# Reading a minibinder interface on an ABC transporter domain

Target, an ABC transporter domain-containing protein from Piscirickettsiaceae: MQNFPAENLLFNLQGDLFSGIGMQPVSWQGEIPAQKMILLTGESGSGKTTLMRALCGLSEQVQGRVQWGKTLWQDLKKQYCPVYQRPIGIMWQQYALFPRQTVEEQLLFAYNCSQRLQTLLTVFGLDGLQKRYPQQLSGGQQQRVALARTLMRSPPILFLDEPLSALDIHTRQRLLTWLHQEWQMRKFTLVVASHDPHDWQAFDFESWHLQDGNLLR

Starting minibinder, 92 residues: MKLKKILEFLLNSPKVKKAKIVEYDDEDYESARLEFQFDGGEFKIALSLDKNDPNEKVKLHILYQKGDKPFDESIIAKNRDDAVSLLKKIIN

In silico complex, binder last:
């Protein structure tokens, strides 16, 4: 069993969100406990994706202090730890699949391990689809490929932005059961943006809500 | 600017070693991949663009591994210039 470092992610972030009607000032502070799960909720445009981008060092509009254990990643506008050195795996809502890579090529690019590939093909219901290109897949199948790809290599911190939105209930339940076991076994820190907290009940999460530029806990 | 050339900007750093660039180009898609050693670890970067997309959005997959510290991001850049900016932001 591989254990990840047990470090909390502390942040104090300020900036602006862009919306269809203007800019919303934000001030977000908190601590993501190591090896625990945060469920991040809020309406579309409330800042869920922007918060995750800011924590990764990828937001220009929301910046401030981010610290992982004793390691300072950024403070104000200064980056002390380059983005590529932050051990985060990320699945964005607007994920990218490569049109000239098959399902198995997408996954092996992330981590070249045949055993892991076969496991995830089975878990994600992609058996028989491994030679298909993204254009030959449904939206739900594409989402499963993107999530499986992100999970080929499990970093200490995993950010998932609406990872189940296009999945049917039976597939969703099977994936959640597997992900829960993986989370418990590998003990990674998990941040999930989702509109459906019921899906995640087994994870014993702390719920954070984004509303009107505030992070409500 | 070709996607291969976007990746070639990364090769100008003295920290880059053992670079391997591969390009694929057909009627519908332009793609490029780069694998290289950097800062004691390994980067793998893939770019792809749909030639029929009037906005010329660029799909990126960026991986870095050094010891037990994996970084893994897949993202869509707004255009070729945005892809350049994003890559520079991640690597610098």
């Amino acid at each position: 069993m591989q254990n990840f470092p047990a470090e909390n992610l502390l942040f104090n972030l300020q900036g602006d969100l862009f919306s269809g009607i203007g800019m919303q000032p934000v001030s977000w502070q908190g601590e993501i406990p190591a090896q625990k799960m945060i469920l991040l909720t809020g309406e579309s445009g409330s800042g869920k994706t922007t918060l995750m981008r800011a924590l990764c060092g990828l937001s220009e509009q929301v910046q401030g202090r981010v610290q992982w254990g004793k390691t300072l990643w950024q403070d104000l506008k200064k980056q002390y730890c380059p983005v590529y050195q932050r051990p985060i795996g990320i699945m964005w809502q607007q994920y990218a699949l490569f049109p000239r890579q098959t399902v198995e090529e997408q996954l092996l690019f992330a981590y070249n391990c045949s055993q892991r590939l076969q496991t995830l093909l089975t878990v994600f219901g992609l058996d028989g689809l491994q030679k298909r290109y993204p254009q030959q897949l449904s939206g739900g199948q594409q989402q499963r490929v993107a999530l499986a790809r992100t999970l080929m290599r499990s970093p200490p911190i995993l950010f998932l932005d609406e990872p189940l939105s296009a999945l049917d209930i039976h597939t969703r339940q099977r994936l959640l059961t597997w992900l829960h076991q993986e989370w418990q076994m590998r003990k990674f820190t998990l941040v999930v943006a989702s509109h459906d907290p019921h899906d995640w009940q087994a994870f014993d999460f702390e719920s954070w809500h984004l509303q009107d530029g505030n992070l409500l806990r | 600017m070709k996607l291969k050339k976007i990746l070639e900007f990364l090769l100008n750093s003295p920290k880059v070693k053992k670079a391997k660039i591969v390009e694929y180009d057909d009627e519908d898609y332009e793609s490029a991949r780069l694998e290289f050693q950097f800062d004691g670890g390994e980067f793998k970067i893939a770019l792809s663009l749909d030639k029929n997309d009037p906005n010329e959005k660029v799909k990126l997959h960026i991986l870095y591994q050094k010891g037990d510290k994996p970084f893994d991001e897949s993202i869509i850049a707004k255009n070729r210039d945005d892809a350049v900016s994003l890559l520079k932001k991640i690597i610098n």

The target's site includes a loop running through Trp92, Ala96, Phe98 and Arg100, helical patches at Tyr84 and Phe109, and a strand that pairs with the binder's fifth strand. All structures and binding outcomes here are computed, not measured.

Each variant is built on the working design, the best so far. Substituted residues belong to the binder, and the residues they touch belong to the target.

## The sheet face and its edge

Q: Valine goes in place of Arg33, which grazes Gln101 and Phe109, and glutamate in place of Ser48, which rests on Phe98. Where does this variant land against the starting design?

A: Far below it in predicted affinity. Glu48 lies against Pro99, which Val33 only brushes. The binder's Asp26 and Tyr29 lose their hold on target Arg100. Trading a positive charge for a negative one may unsettle the fit along this loop.

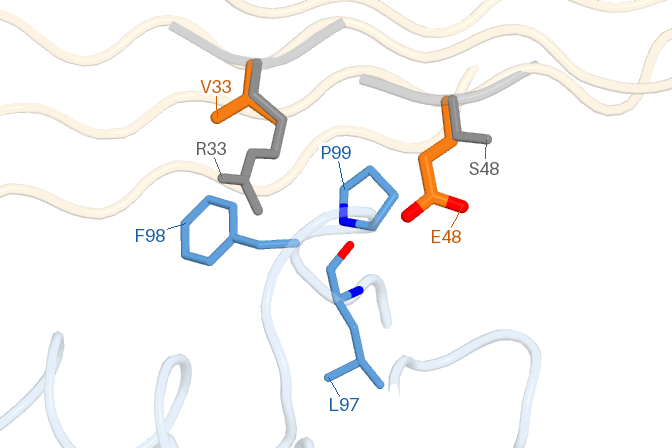
Glutamate in place of Ser48 and valine in place of Arg33 near target Leu97, Phe98 and Pro99, with the old binder overlaid on the new pose (old side chains gray, new orange, target blue). Only one of the repeated predictions is pictured each time, with dashes for its possible hydrogen bonds; the text counts only contacts that most of the models share.

Q: Asp68 grazes Pro156, Asp72 pairs its backbone with Ile88 and Ile90, and Ile75 lies on Trp92. What affinity change is expected with tryptophan, histidine and phenylalanine in their respective places?

A: A decrease. The tryptophan spreads over Phe4, Pro87 and their neighbors, His72 meets Arg149, and Phe75 adds Leu58. Extra contact does not pay here, perhaps because an acid is removed from beside the positive Arg149.

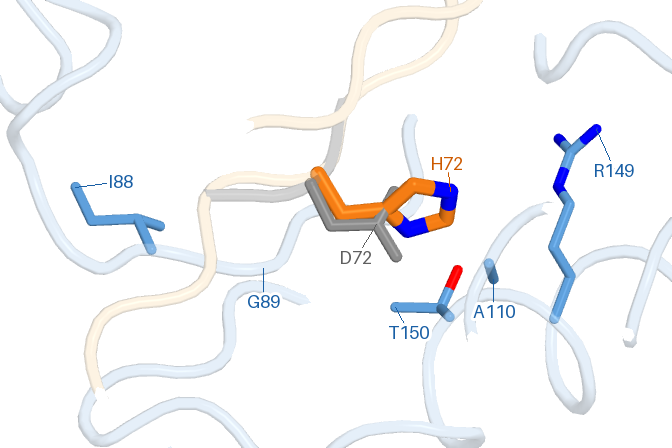
Histidine in place of Asp72, near target Ile88 and Arg149.

## Around target Tyr84 and the paired strands

Q: Phe43 packs against Tyr84, and Pro70 against Arg153 and Pro155. True or false: leucine in place of Phe43 with tyrosine in place of Pro70 would boost predicted affinity.

A: False; it falls sharply. Tyr70 keeps the proline's partners, but neither Leu43 nor the binder's Phe38 holds Tyr84. Stripping cover from that ring is a plausible cause.

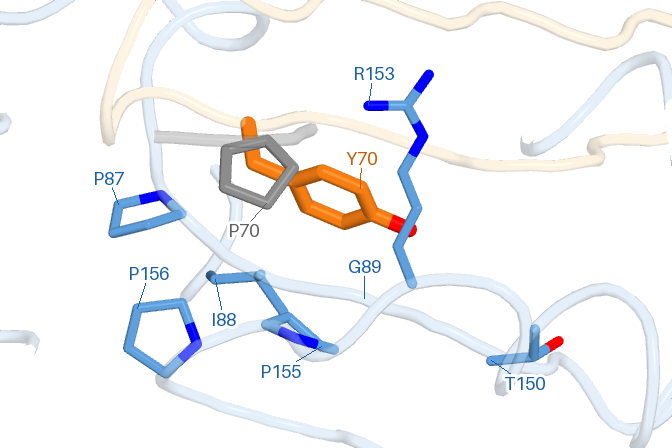
Tyrosine in place of Pro70, near target Arg153, Pro155 and Pro156.

Q: Phe38 and Phe43 both touch Tyr84, while Ile76 touches Ala96. With tyrosine, leucine and glutamate in their respective places, is predicted affinity enhanced?

A: No, diminished. Tyr38 stays on Tyr84, Leu43 again has no lasting contact, and Glu76 leaves Ala96 to skim Gln94. Both variants carrying Leu43 suffer, which suggests a need for phenylalanine, though neither tests it alone.

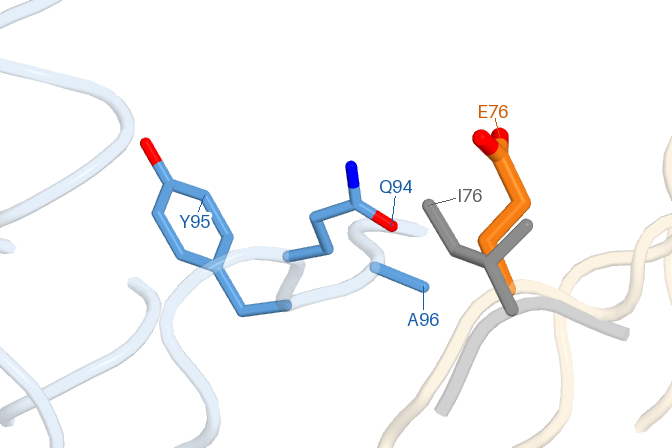
Glutamate in place of Ile76, near target Gln94, Tyr95 and Ala96.

Q: Tyr29 covers Pro99 and Arg100, Phe71 covers Val83 and Tyr84, and Leu86 grazes Leu58. Where does a variant with alanine, leucine and valine in their respective places land?

A: Far below the working design, by prediction. Ala29 and Val86 make no stable contact, and Leu71 retains only Tyr84. Shrinking all three side chains probably gives up too much buried surface.

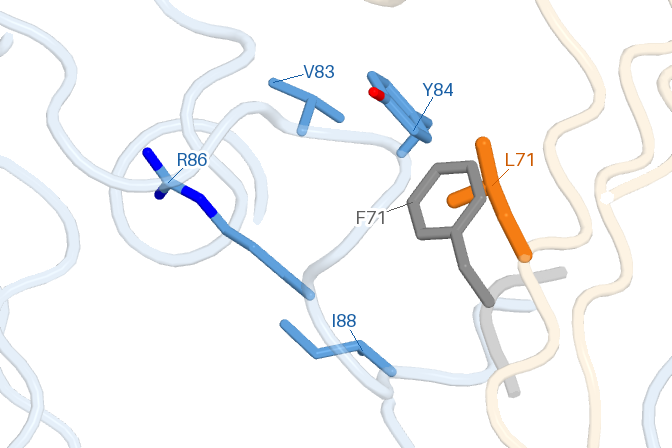
Leucine in place of Phe71, near target Val83 and Tyr84.

Q: Valine goes in place of Leu47, which brushes Phe98, and glutamate in place of the strand-pairing Asp72. What is the expected affinity change?

A: A decrease. Both retain their contacts, although the binder's Glu73 slips off Ile90, so the contacts explain little. Since histidine and glutamate both accompany losses at position 72, aspartate's short length may matter as well as its charge.

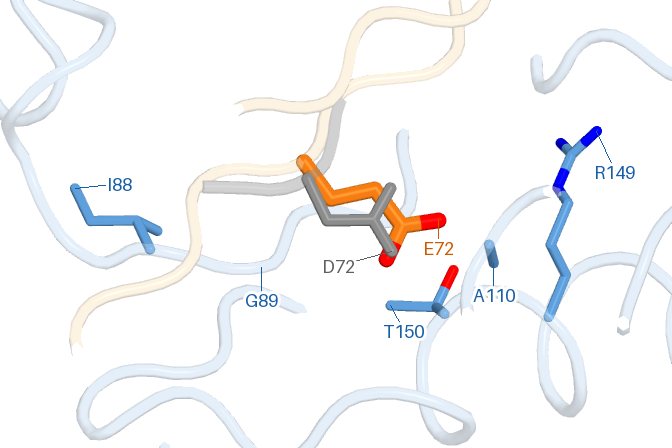
Glutamate in place of Asp72, near target Ile88 and Arg149.

## The Phe98 loop and the Tyr84 patch

Q: Phe38 touches Tyr84. Lys59 lies on Ala96 and Phe98 and hydrogen-bonds to the Leu97 backbone. True or false: leucine in place of Phe38 with isoleucine in place of Lys59 would boost predicted affinity.

A: True, it rises, and this variant becomes the working design. Leu38 still meets Tyr84, while Ile59 trades the hydrogen bond for packing across Ala96, Leu97 and Phe98. This greasy stretch likely prefers a hydrocarbon to a charge, though either substitution could contribute.

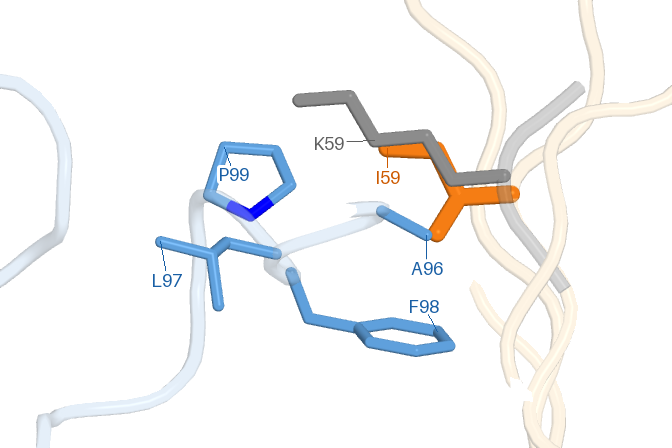
Isoleucine in place of Lys59, near target Ala96, Leu97 and Phe98.

Q: Tyr29 sits on Pro99 and Arg100, Leu60 skims Phe98, and Phe71 sits on Val83 and Tyr84. Do phenylalanine, isoleucine and serine in their respective places enhance predicted affinity?

A: No, they diminish it. Phe29 and Ile60 preserve their contacts, while Ser71 offers only a hydrogen bond to the Tyr84 backbone. The binder's Glu73 also lets go of Trp92. As with leucine, losing the large ring at 71 is a likely cost.

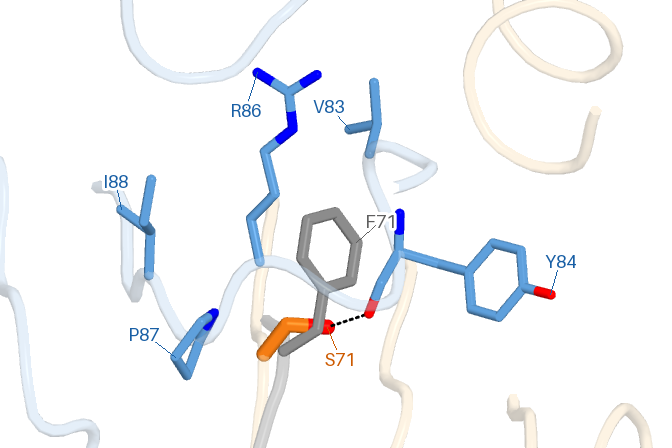
Serine in place of Phe71, near target Val83 and Tyr84.

## The rim of the site

Q: Tyr64 touches Tyr84, Lys69 grazes Phe4 and Pro87, and Ser74 hydrogen-bonds to Arg149. Where does a variant with tryptophan, histidine and alanine in their respective places land?

A: On par in predicted affinity, so the working design stays. Trp64 adds Gln85, and His69 rests on Pro87 and bonds to the Gln85 backbone. Ala74 forfeits the bond to Arg149. Gains and losses may cancel, or each may be minor.

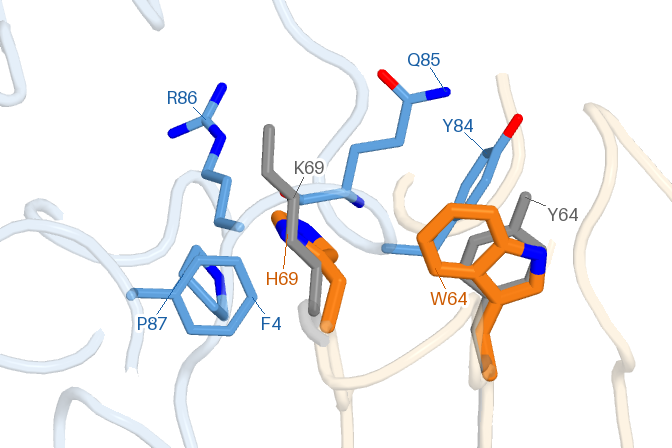
Histidine in place of Lys69 and tryptophan in place of Tyr64, near target Tyr84, Gln85 and Pro87.

Q: Leu47 brushes Phe98, Ile76 touches Ala96, and Lys89 lies on Leu58 while forming a salt bridge with Glu60. What affinity change is expected with isoleucine, threonine and leucine in their respective places?

A: None to speak of. Ile47 still brushes Phe98, Thr76 only skims Gln94 and Ala96, and Leu89 rests on Leu58 and Glu60. The lost salt bridge may be worth little, as is common for those exposed to water.

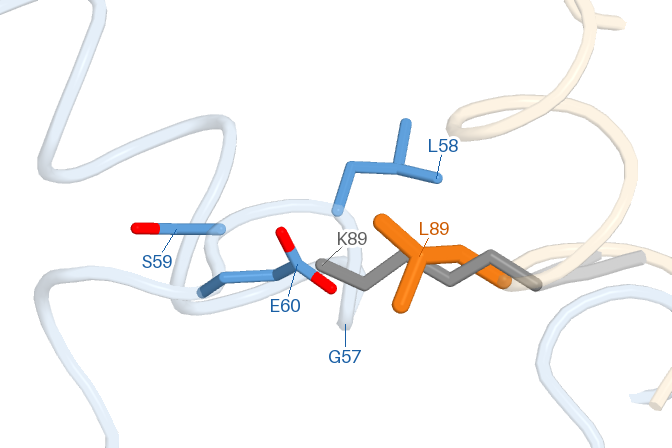
Leucine in place of Lys89, near target Leu58 and Glu60.

## From target Trp92 to Arg100

Q: Ser48 rests on Phe98, Glu73 lies against and hydrogen-bonds to Trp92, and Ile75 also touches Trp92. True or false: glutamine, leucine and glutamate in their respective places would boost predicted affinity.

A: True, it goes up, and all three enter the working design. Gln48 keeps Phe98 and reaches the Arg100 backbone with a hydrogen bond; unlike glutamate, its amide can donate one. Leu73 covers Ile90 and Trp92, while Glu75 takes over the bond to Trp92 and forms a salt bridge with Arg53. Moving the acid along the strand appears to match each side chain to its surroundings, but the credit cannot be divided.

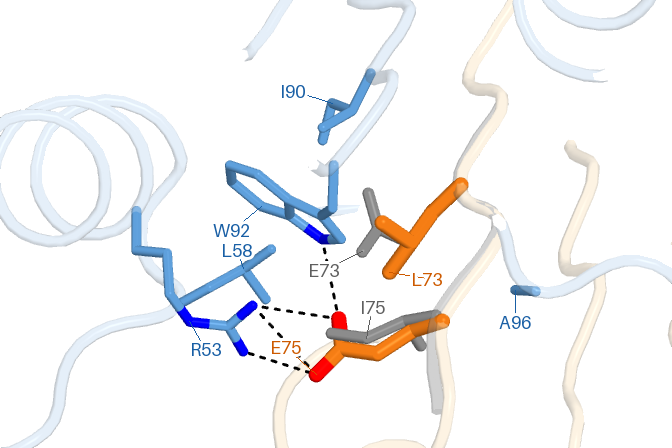
Leucine in place of Glu73 and glutamate in place of Ile75, near target Arg53, Ile90 and Trp92.

## The Phe109 helix and the flanking loops

Q: Ala46 touches Phe98 and Phe109. Pro70 bonds to Ile88 through its backbone and lies on Arg153, Pro155 and Pro156. Does arginine in place of Ala46 with isoleucine in place of Pro70 enhance predicted affinity?

A: No, it is comparable. Arg46 adds Gln101, and Ile70 keeps everything except Pro156. Both positions seem to have room for these larger side chains.

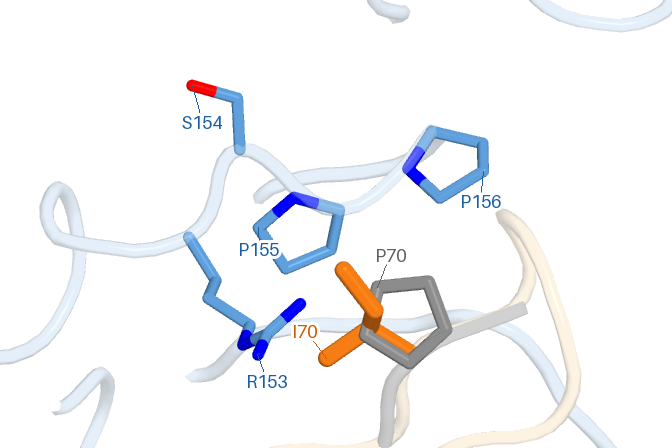
Isoleucine in place of Pro70, near target Arg153, Pro155 and Pro156.

Q: The same two substitutions are joined by phenylalanine in place of Tyr64, which touches Tyr84. Where does this variant land?

A: Level with the working design in the prediction. Arg46 and Ile70 behave as before, and Phe64 stays on Tyr84, so the hydroxyl at 64 looks dispensable.

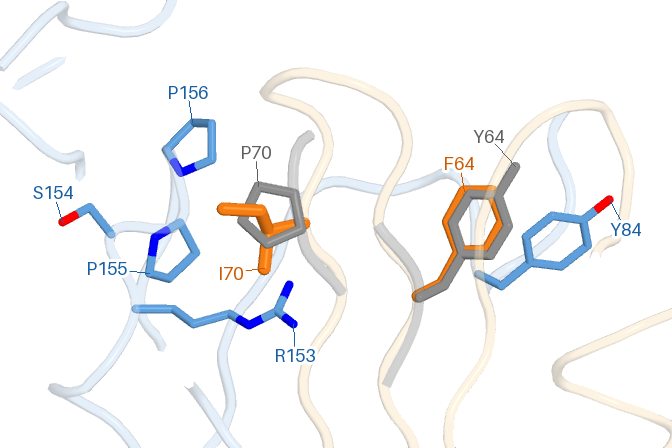
Isoleucine in place of Pro70 and phenylalanine in place of Tyr64, near target Tyr84, Arg153 and Pro155.

Q: Threonine goes in place of Ser31, which has no lasting target contact, and histidine in place of Lys69, which grazes Pro87. What is the expected affinity change?

A: Essentially none. Thr31 makes no lasting contact either, and His69 settles onto Pro87, probably too small a gain to register.

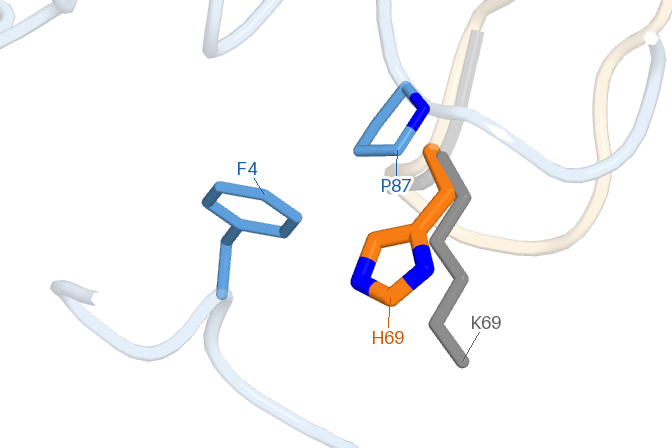
Histidine in place of Lys69, near target Phe4 and Pro87.

Q: Tyr64 touches Tyr84, Lys69 grazes Pro87, and Lys89 contacts Leu58 and its salt-bridge partner Glu60. True or false: phenylalanine, histidine and arginine in their respective places would boost predicted affinity.

A: False; it stays level. Phe64 and His69 sit as before, while Arg89 exchanges the salt bridge for hydrogen bonds to the Gly57 and Ser59 backbones. With leucine also tolerated, position 89 appears permissive.

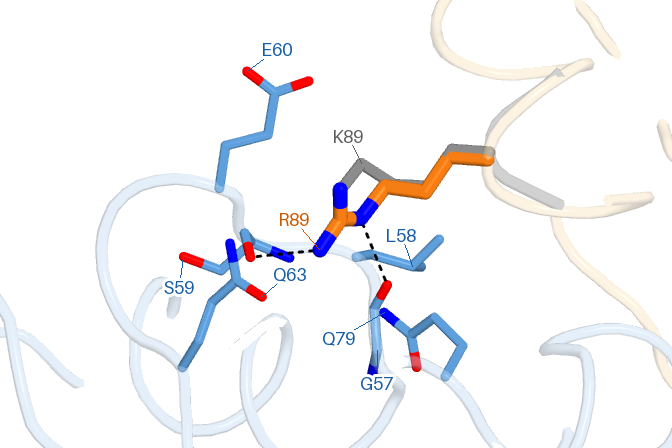
Arginine in place of Lys89, near target Gly57, Ser59 and Glu60.

## The whole interface

The best design overall carries Leu38, Gln48, Ile59, Leu73 and Glu75. Its modelled interface is confident, and its predicted binding is far better than the starting design's.

Final sequence: MKLKKILEFLLNSPKVKKAKIVEYDDEDYESARLEFQLDGGEFKIALQLDKNDPNEKVILHILYQKGDKPFDLSEIAKNRDDAVSLLKKIIN

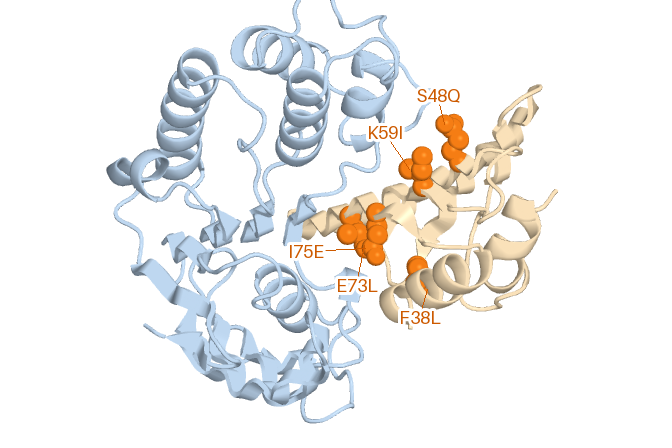
The final complex, with the target pale blue, the binder pale orange and the side chains that differ from the start as orange spheres.

Although every variant combines substitutions, the predictions favor a consistent pattern. Keep binder Phe43 and Phe71 against target Tyr84, with leucine acceptable at 38, and keep Asp72 in the paired strand. Along the target's Ala96 to Arg100 loop, use hydrophobic isoleucine at 59, neutral glutamine at 48 and an aromatic ring at 29, retaining Asp26 and Asp28 opposite Arg100. At target Trp92, pair leucine at 73 with glutamate at 75, which also reaches Arg53.

The predictions argue against shrinking the rings at 29, 43 and 71, replacing Asp72, or combining an acid at 48 with the loss of Arg33. Binder positions 46, 64, 69 and 89 tolerate the substitutions tried, but added contacts there bring no computed gain.